A Nanobody Against a MarR-Family Regulator: Reading an Interface One Mutant at a Time

The target was a DNA-binding transcriptional regulator of the MarR family from Eubacteriales, and the chain used may be a single domain of it. Proteins of this family typically switch genes on or off by binding DNA near them. The binder was a nanobody, a single antibody domain that usually meets its target through three loops, CDR1, CDR2 and CDR3. Both chains are numbered sequentially from their first residue.

Target sequence: MLPILSYVQHYKKYHAARFEVASVQYGLNQLEIDILLFLHNNPDCRTASDICRYRGLAKSNVSAAVERLRARGVLTVSPAPDNRRQRLLGFAPDALPMVAVLADIQRCSLEPLFAGFTAQEQQTLQDYLRRMDANLLRELNKE
Starting design: DVQLQASGGGSVQAGGSLRLSCVASQNIFPNSTAGWYRQVPGSQRERVALIFDSLTNYAGSVEGRFTISRDNAKNSIYLQMNNLKPEDSAVYYCRAKSVNEYWGQGTQVTVSS

Computed backbone of the complex, before any changes:
Amino acid sequence: MLPILSYVQHYKKYHAARFEVASVQYGLNQLEIDILLFLHNNPDCRTASDICRYRGLAKSNVSAAVERLRARGVLTVSPAPDNRRQRLLGFAPDALPMVAVLADIQRCSLEPLFAGFTAQEQQTLQDYLRRMDANLLRELNKE
Amino acid sequence: DVQLQASGGGSVQAGGSLRLSCVASQNIFPNSTAGWYRQVPGSQRERVALIFDSLTNYAGSVEGRFTISRDNAKNSIYLQMNNLKPEDSAVYYCRAKSVNEYWGQGTQVTVSS
Repeated sequence: MLPILSYVQHYKKYHAARFEVASVQYGLNQLEIDILLFLHNNPDCRTASDICRYRGLAKSNVSAAVERLRARGVLTVSPAPDNRRQRLLGFAPDALPMVAVLADIQRCSLEPLFAGFTAQEQQTLQDYLRRMDANLLRELNKE
Repeated sequence: DVQLQASGGGSVQAGGSLRLSCVASQNIFPNSTAGWYRQVPGSQRERVALIFDSLTNYAGSVEGRFTISRDNAKNSIYLQMNNLKPEDSAVYYCRAKSVNEYWGQGTQVTVSS
């Protein structure tokens, strides 16, 4: 099996297991956790369309999850200053501690994956993954 | 292979306390979702408490009475059970999960009225 395919399969399982306690504690499913982490890690990406594009997720699933998060007071939705039809997502202040916990879990889950790597190797790997992801996003946007 | 060994069960009067221990044969708890589950014969196992990193979660029926903790130096997790009730009687199993899932053999807790 190609190493990248094996890694993706193993990482999905690893990721899900590491968020099990948070999922139960906060009553969040995996899609909701992924959305919150995406918004946390990408503060310039503030629309449901951004989530769909960068995560490769179905618009209906993202819209439903965003609405559930808004309804429970985790996300806020406001019109963009220069385009009232565009809806910008943000975190409700009361949700910030929960988002910080999720972000810490993600950070701690990624650190062991770099065991045995030098700082230069980590930087090179991140650069290569960034390049691969850019190529992948171009493929996903083709018609 | 990883083995989990549960201990600390026993018989106690209602209102009493017990402390369960689970020792792993390898250092797996820092990188795992760990927890305690319990089972009464004829029923499915139910979650009692979970721990990962600094985050904990408890079943509503035990919240405020039970405390899960982890000691990475001893490769162990614990469940402190206070103010025990007859409905807490069950076999208690420890679990660790990351890519693989490991279960202890169970330890019996019996609470008499």

The structures and the verdicts in this study were computed, not measured. The starting design had no trustworthy placement on the target: its model did not settle into one dependable position, so none of its contacts could be read. Each mutant below was compared with the working design, meaning the best binder found up to that point.

1. The first mutant carried N57H, in CDR2 of the binder. With no dependable placement, nothing could be said about what N57 touched. Once N57H was introduced, the binder was predicted to become a tighter one, and the mutant became the working design. H57 now packed against V24 and Q25 of the target and hydrogen-bonded to Q25. Histidine probably helped because its ring can both pack and hydrogen-bond.

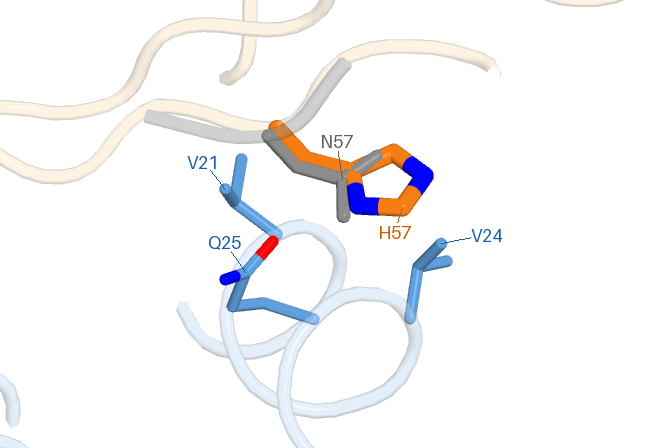
The substitution N57H near target residues V21, V24 and Q25, with the old side chain in gray, the new one in orange and the target's residues in blue. Only one of the repeated predictions is pictured each time, with dashes for its possible hydrogen bonds; the text follows the consensus of the predictions, so the two can differ.

2. The second mutant combined N31M in CDR1 with D53S in CDR2. N31 made only slight contact with the target's R18, while D53 sat close to D104, a residue of the same negative charge. With N31M/D53S, the binder's affinity was predicted to hold steady, and the working design stayed as it was. The backbone of M31 hydrogen-bonded to R18, and S53 lightly touched D104 and C108. Removing the like charge brought no visible gain in this setting.

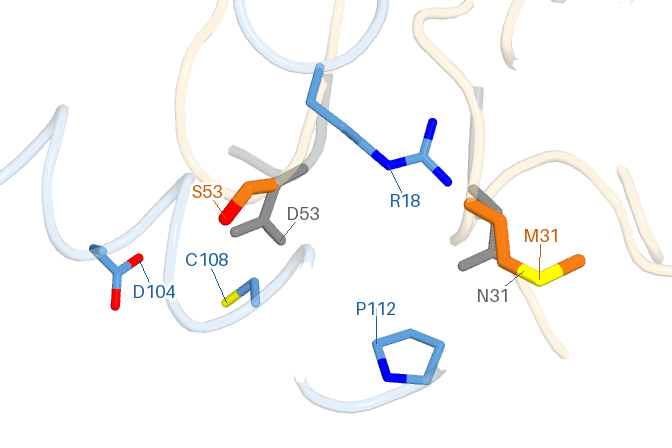
The substitutions N31M and D53S beside target residues R18, D104, C108 and P112.

3. Next came L55G/H57N, both in CDR2. L55 packed on V21 and A22 of the target, and H57 held its contacts with V24 and Q25. Applied to the working design, the pair was predicted to yield a looser binder, and it was not kept. The model lost its dependable placement, so no new contacts could be assigned. Glycine has no side chain to replace leucine's packing, which may be part of the cause.

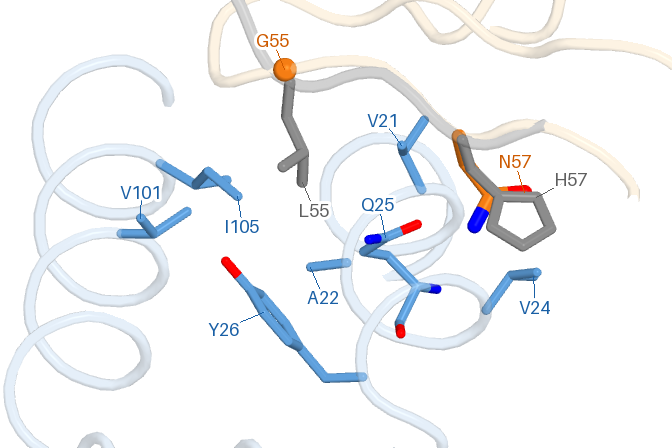
The substitutions L55G and H57N, laid onto the earlier design's pose, near target residues V21, A22, V24, Q25, Y26, V101 and I105.

4. I51W/H57I again altered CDR2. I51 brushed against V21, and H57 packed on V24 and Q25 with its hydrogen bond to Q25. Computationally, the mutant bound far less favorably than the working design, which was retained. Neither new residue had a contact that could be trusted. Isoleucine's side chain cannot form hydrogen bonds, so the link to Q25 was probably forfeited, though tryptophan at 51 may have contributed as well.

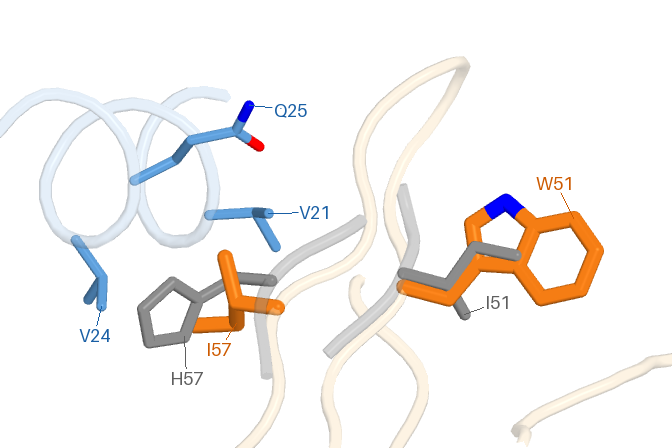
The substitutions H57I and I51W near target residues V21, V24 and Q25.

5. L50H/R95Q touched two loops. L50, in CDR2, packed on V21, and R95, in CDR3, formed a salt bridge with the target's E20. In the predictions, the pair seemed strongly unfavorable to binding, and it was dropped. No reliable interface remained to inspect. Glutamine is uncharged and cannot keep a salt bridge with E20, a likely part of the loss, but the two substitutions were not separated.

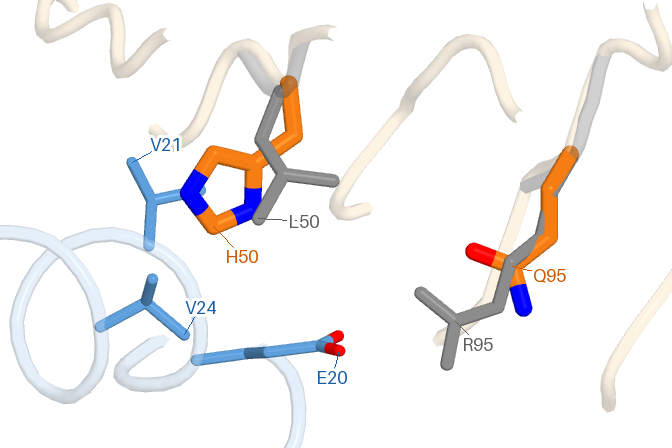
The substitutions L50H and R95Q, laid onto the earlier design's pose, beside target residues E20, V21 and V24.

6. L55I/V99T paired two modest changes. L55 packed on V21 and A22, while V99, in CDR3, lightly touched H10, K13 and Y14 of the target. Once the pair was introduced, the binder was predicted to become a weaker one, and the working design stood. The mutant's placement was not dependable. Both replacements are close in size to the originals, and the contacts do not explain the result.

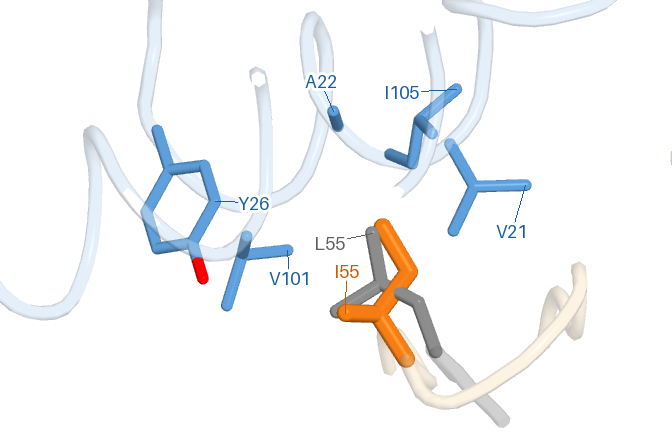
The substitution L55I near target residues V21, A22, Y26, V101 and I105.

7. T33N/R95S came next. T33, in CDR1, hydrogen-bonded through its side chain to the backbone of A17 and packed on E20 and V21. R95 held its salt bridge with E20. With this pair, the binder's affinity was predicted to fall, and the mutant was discarded. Its contacts could not be resolved with confidence. Serine, short and uncharged, cannot replace arginine's salt bridge, which may account for some of the drop.

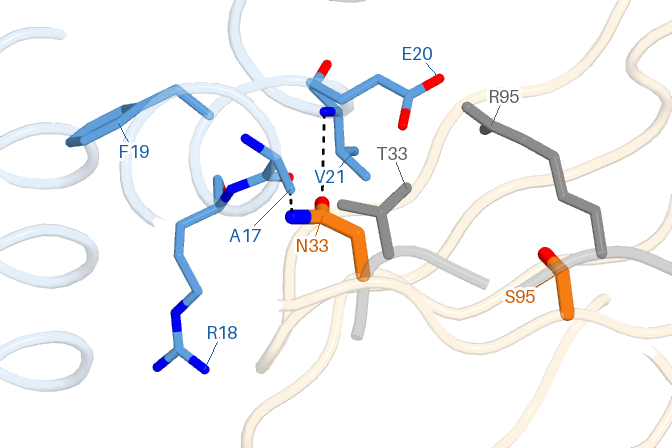
The substitutions T33N and R95S beside target residues A17, R18, F19, E20 and V21.

8. T56V/S98G altered CDR2 and CDR3. T56 grazed V21 and Q25, and S98 grazed K13 and A17. Applied to the working design, the pair was predicted to yield an equivalent binder, so nothing was carried forward. V56 and G98 kept the same light contacts as their predecessors. This suggests that neither original side chain was doing much at the interface.

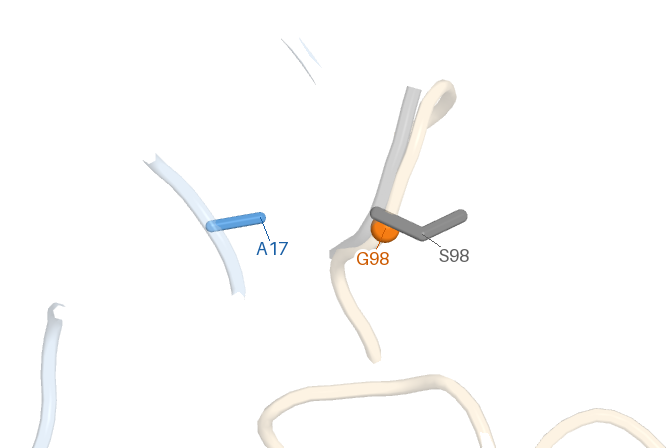
The substitution S98G beside target residue A17.

9. L50F/D53Y placed two aromatic residues in CDR2. L50 packed on V21, and D53 lay close to the like-charged D104. Computationally, the mutant bound far less favorably than the working design and was not adopted. The model gave no placement firm enough to show new contacts. Both new side chains are bulkier than the old ones, and crowding is a plausible cause.

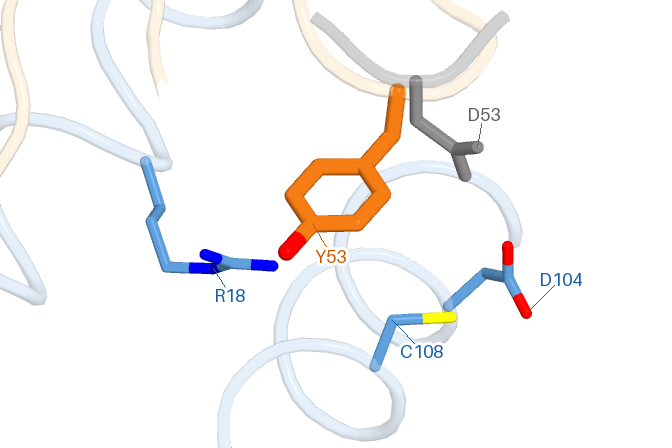
The substitution D53Y, laid onto the earlier design's pose, near target residues R18, D104 and C108.

10. N31D/R95W joined CDR1 and CDR3. N31 made slight contact with R18, and R95 formed its salt bridge with E20. The pair seemed, by prediction, highly unfavorable to binding, and the working design was kept. No contacts could be trusted afterwards. Tryptophan is large but uncharged, so it could not have preserved the salt bridge, probably one source of the loss.

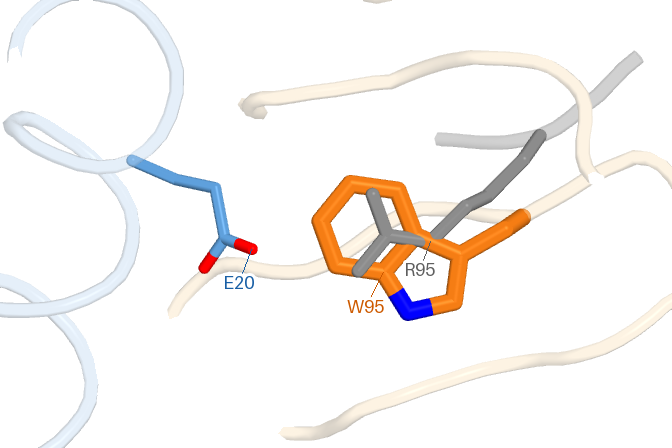
The substitution R95W beside target residue E20.

11. T33E/I51A followed. T33 hydrogen-bonded to the backbone of A17 and packed on E20 and V21, whereas I51 only skimmed V21. Once the pair was introduced, the binder was predicted to become a much weaker one, and the mutant was rejected. Its placement was uncertain. Glutamate would bring a negative charge to a position beside the negative E20, and repulsion between them is a reasonable inference.

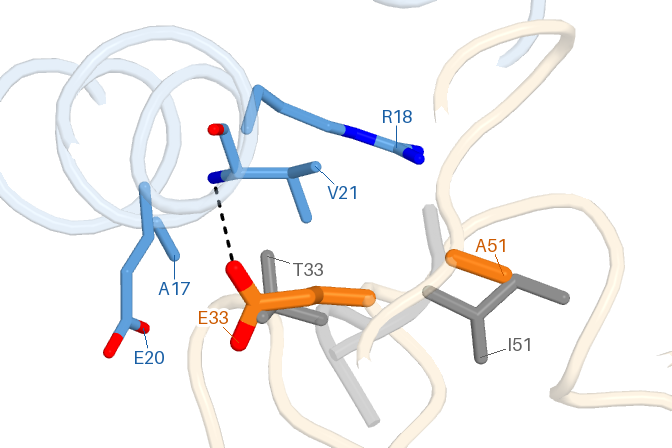
The substitutions T33E and I51A near target residues A17, R18, E20 and V21.

12. T33F/L55M changed two residues with established packing. T33 had its hydrogen bond to the A17 backbone and its contacts with E20 and V21, and L55 packed on V21 and A22. With the pair in place, affinity was predicted to fall steeply, and the working design remained. No dependable contacts were left to describe. Phenylalanine is larger than threonine and cannot hydrogen-bond through its side chain, which may have hurt.

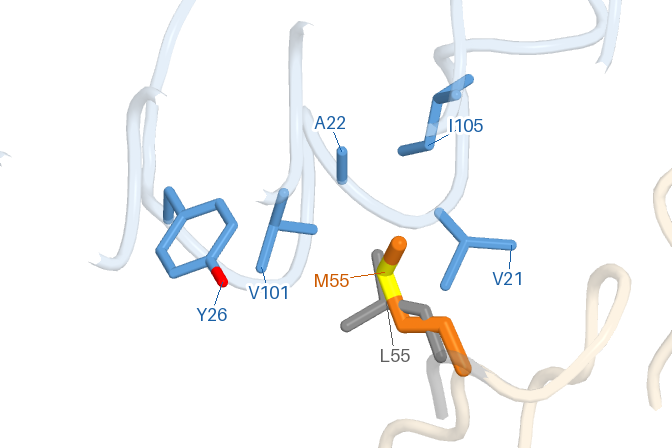
The substitution L55M near target residues V21, A22, Y26, V101 and I105.

13. I51D/D53E introduced one acidic residue and lengthened another. I51 barely met V21, and D53 sat near the like-charged D104. Applied to the working design, the pair was predicted to yield a tighter binder, and both substitutions were carried forward. D51 still only grazed V21, but E53 formed a salt bridge with R18, and L50 now packed on E20. In exchange, T33 lost its hydrogen bond to A17 and its packing on E20, and F52 lost its packing on I105. The new pairing of opposite charges probably helped.

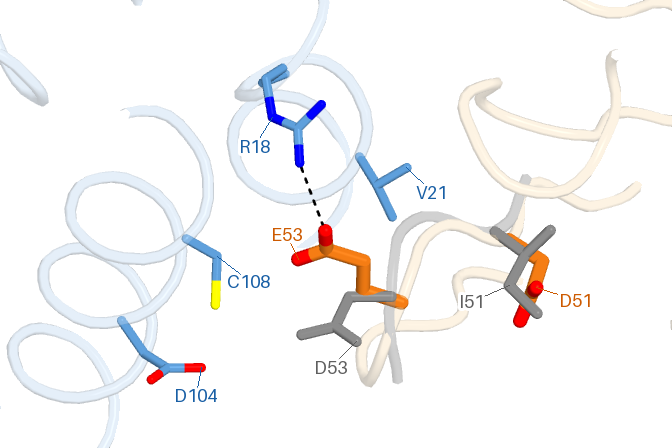
The substitutions D53E and I51D beside target residues R18, V21, D104 and C108.

14. E53S/S98I gave up that new glutamate and changed CDR3. E53 held the salt bridge with R18, and S98 lightly touched A17. Computationally, the mutant bound far more favorably than the working design and took its place. S53 hydrogen-bonded to D104 and packed on I105 and C108. I98 packed on Y14, and its backbone hydrogen-bonded to R18. N31 also gained hydrogen bonds to Y14 and R18. Isoleucine's greasy side chain probably suits Y14 better than serine did, but the share owed to each substitution is unknown.

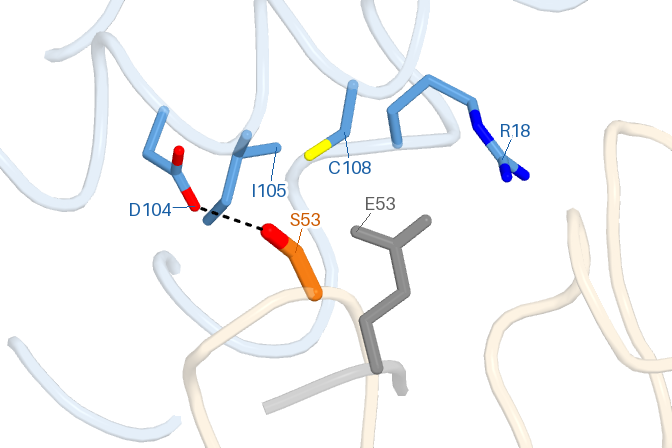
The substitution E53S near target residues R18, D104, I105 and C108.

15. F29L/N31M lay in CDR1. F29 had no steady contact with the target. N31 hydrogen-bonded to Y14 and R18 and packed on P112. In the predictions, the pair seemed favorable to binding, and it entered the working design. L29 still touched nothing steadily, while M31 packed on Y14, P112 and L113 and kept its backbone hydrogen bond to R18. T33 gained a hydrogen bond to R18, P30 packed on P112 and F52 on C108, though H57 lost its packing on Q25. Methionine, less polar than asparagine, probably suits P112 and L113.

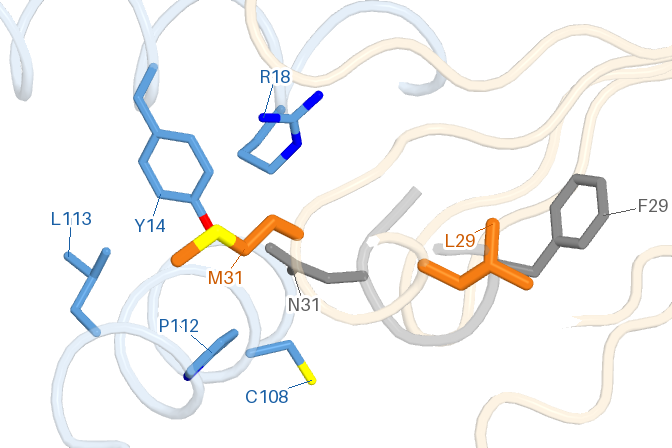
The substitutions N31M and F29L beside target residues Y14, R18, C108, P112 and L113.

16. S54A/T56D returned to CDR2. S54 hydrogen-bonded to D104, and T56 lightly touched V21 and Q25. Once the pair was introduced, the binder was predicted to become a weaker one, and the working design was left unchanged. A54 had no steady contact, while D56 kept the light touch of T56. Alanine lacks the hydroxyl group that serine can use for hydrogen bonding, a likely contributor.

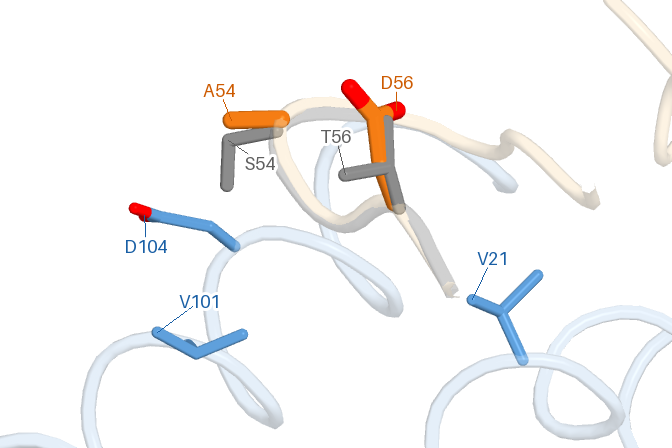
The substitutions T56D and S54A near target residues V21, V101 and D104.

17. L50Y/S54H replaced two contacting CDR2 residues. L50 packed on E20 and V21, and S54 hydrogen-bonded to D104. With this pair, the binder's affinity was predicted to fall sharply, and the mutant was not retained. Its model offered no trustworthy contacts. Tyrosine is bulkier and more polar than leucine, so it may fit poorly against V21.

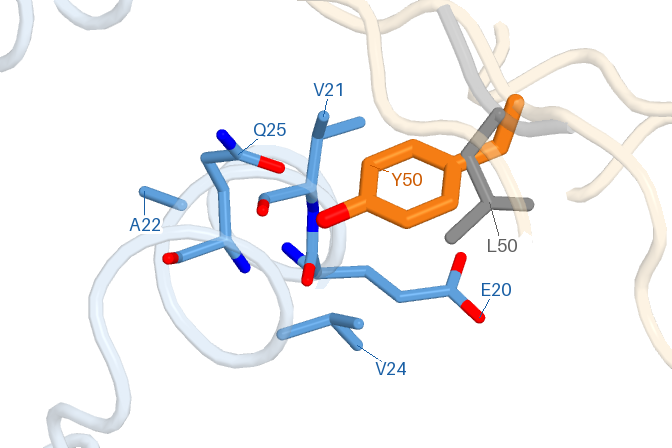
The substitution L50Y, laid onto the earlier design's pose, beside target residues E20, V21, A22, V24 and Q25.

The best design overall was therefore the mutant from paragraph 15. It differs from the starting design by F29L/N31M/I51D/D53S/N57H/S98I. It was predicted to be far better than the start, with a confidently modelled interface.

Final design: DVQLQASGGGSVQAGGSLRLSCVASQNILPMSTAGWYRQVPGSQRERVALDFSSLTHYAGSVEGRFTISRDNAKNSIYLQMNNLKPEDSAVYYCRAKIVNEYWGQGTQVTVSS

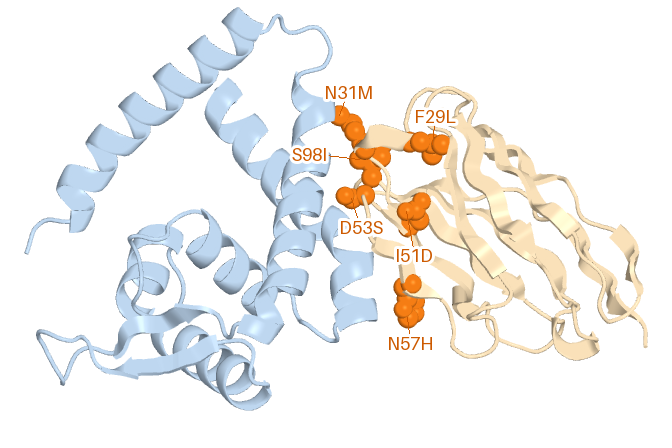
The whole final complex, with the target in pale blue, the binder in pale orange, and the side chains that differ from the starting design as orange spheres.

What does this target want from a binder? The predictions favor a CDR2 that is greasy in some places and polar in others. Leucine at 55 packs on V21, A22, Q25, Y26, V101 and I105, and leucine at 50 packs on E20 and V21. Every replacement tried at either position lost, even hydrophobic ones, though always alongside a second change. Histidine at 57 has the clearest support, because N57H was tested alone. It packs on V24 and hydrogen-bonds to Q25.

Near D104, small side chains that can hydrogen-bond look best. Serines at 53 and 54 both bond to it in the final model. S53 was no improvement in its first setting, however, so its value seems to depend on its surroundings. Bulky tyrosine at 53 and alanine or histidine at 54 came with losses.

In CDR3, the predictions favor keeping arginine at 95 for its salt bridge with E20. Glutamine, serine and tryptophan all accompanied losses there. Isoleucine at 98 and valine at 99 offer nonpolar surface to Y14. In CDR1, methionine at 31 suits Y14, P112 and L113, though it too brought no gain when first tried. Threonine at 33 is best left alone, since asparagine, glutamate and phenylalanine all came with losses.

Positions 51 and 56 touch the target only lightly, so their chemistry is less certain. Above all, the predictions advise against removing the charge at 95, disturbing the leucines at 50 and 55, or crowding CDR2 with large aromatic residues. Because most substitutions were tested in pairs, these remain working lessons, and only experiment can show whether the design binds.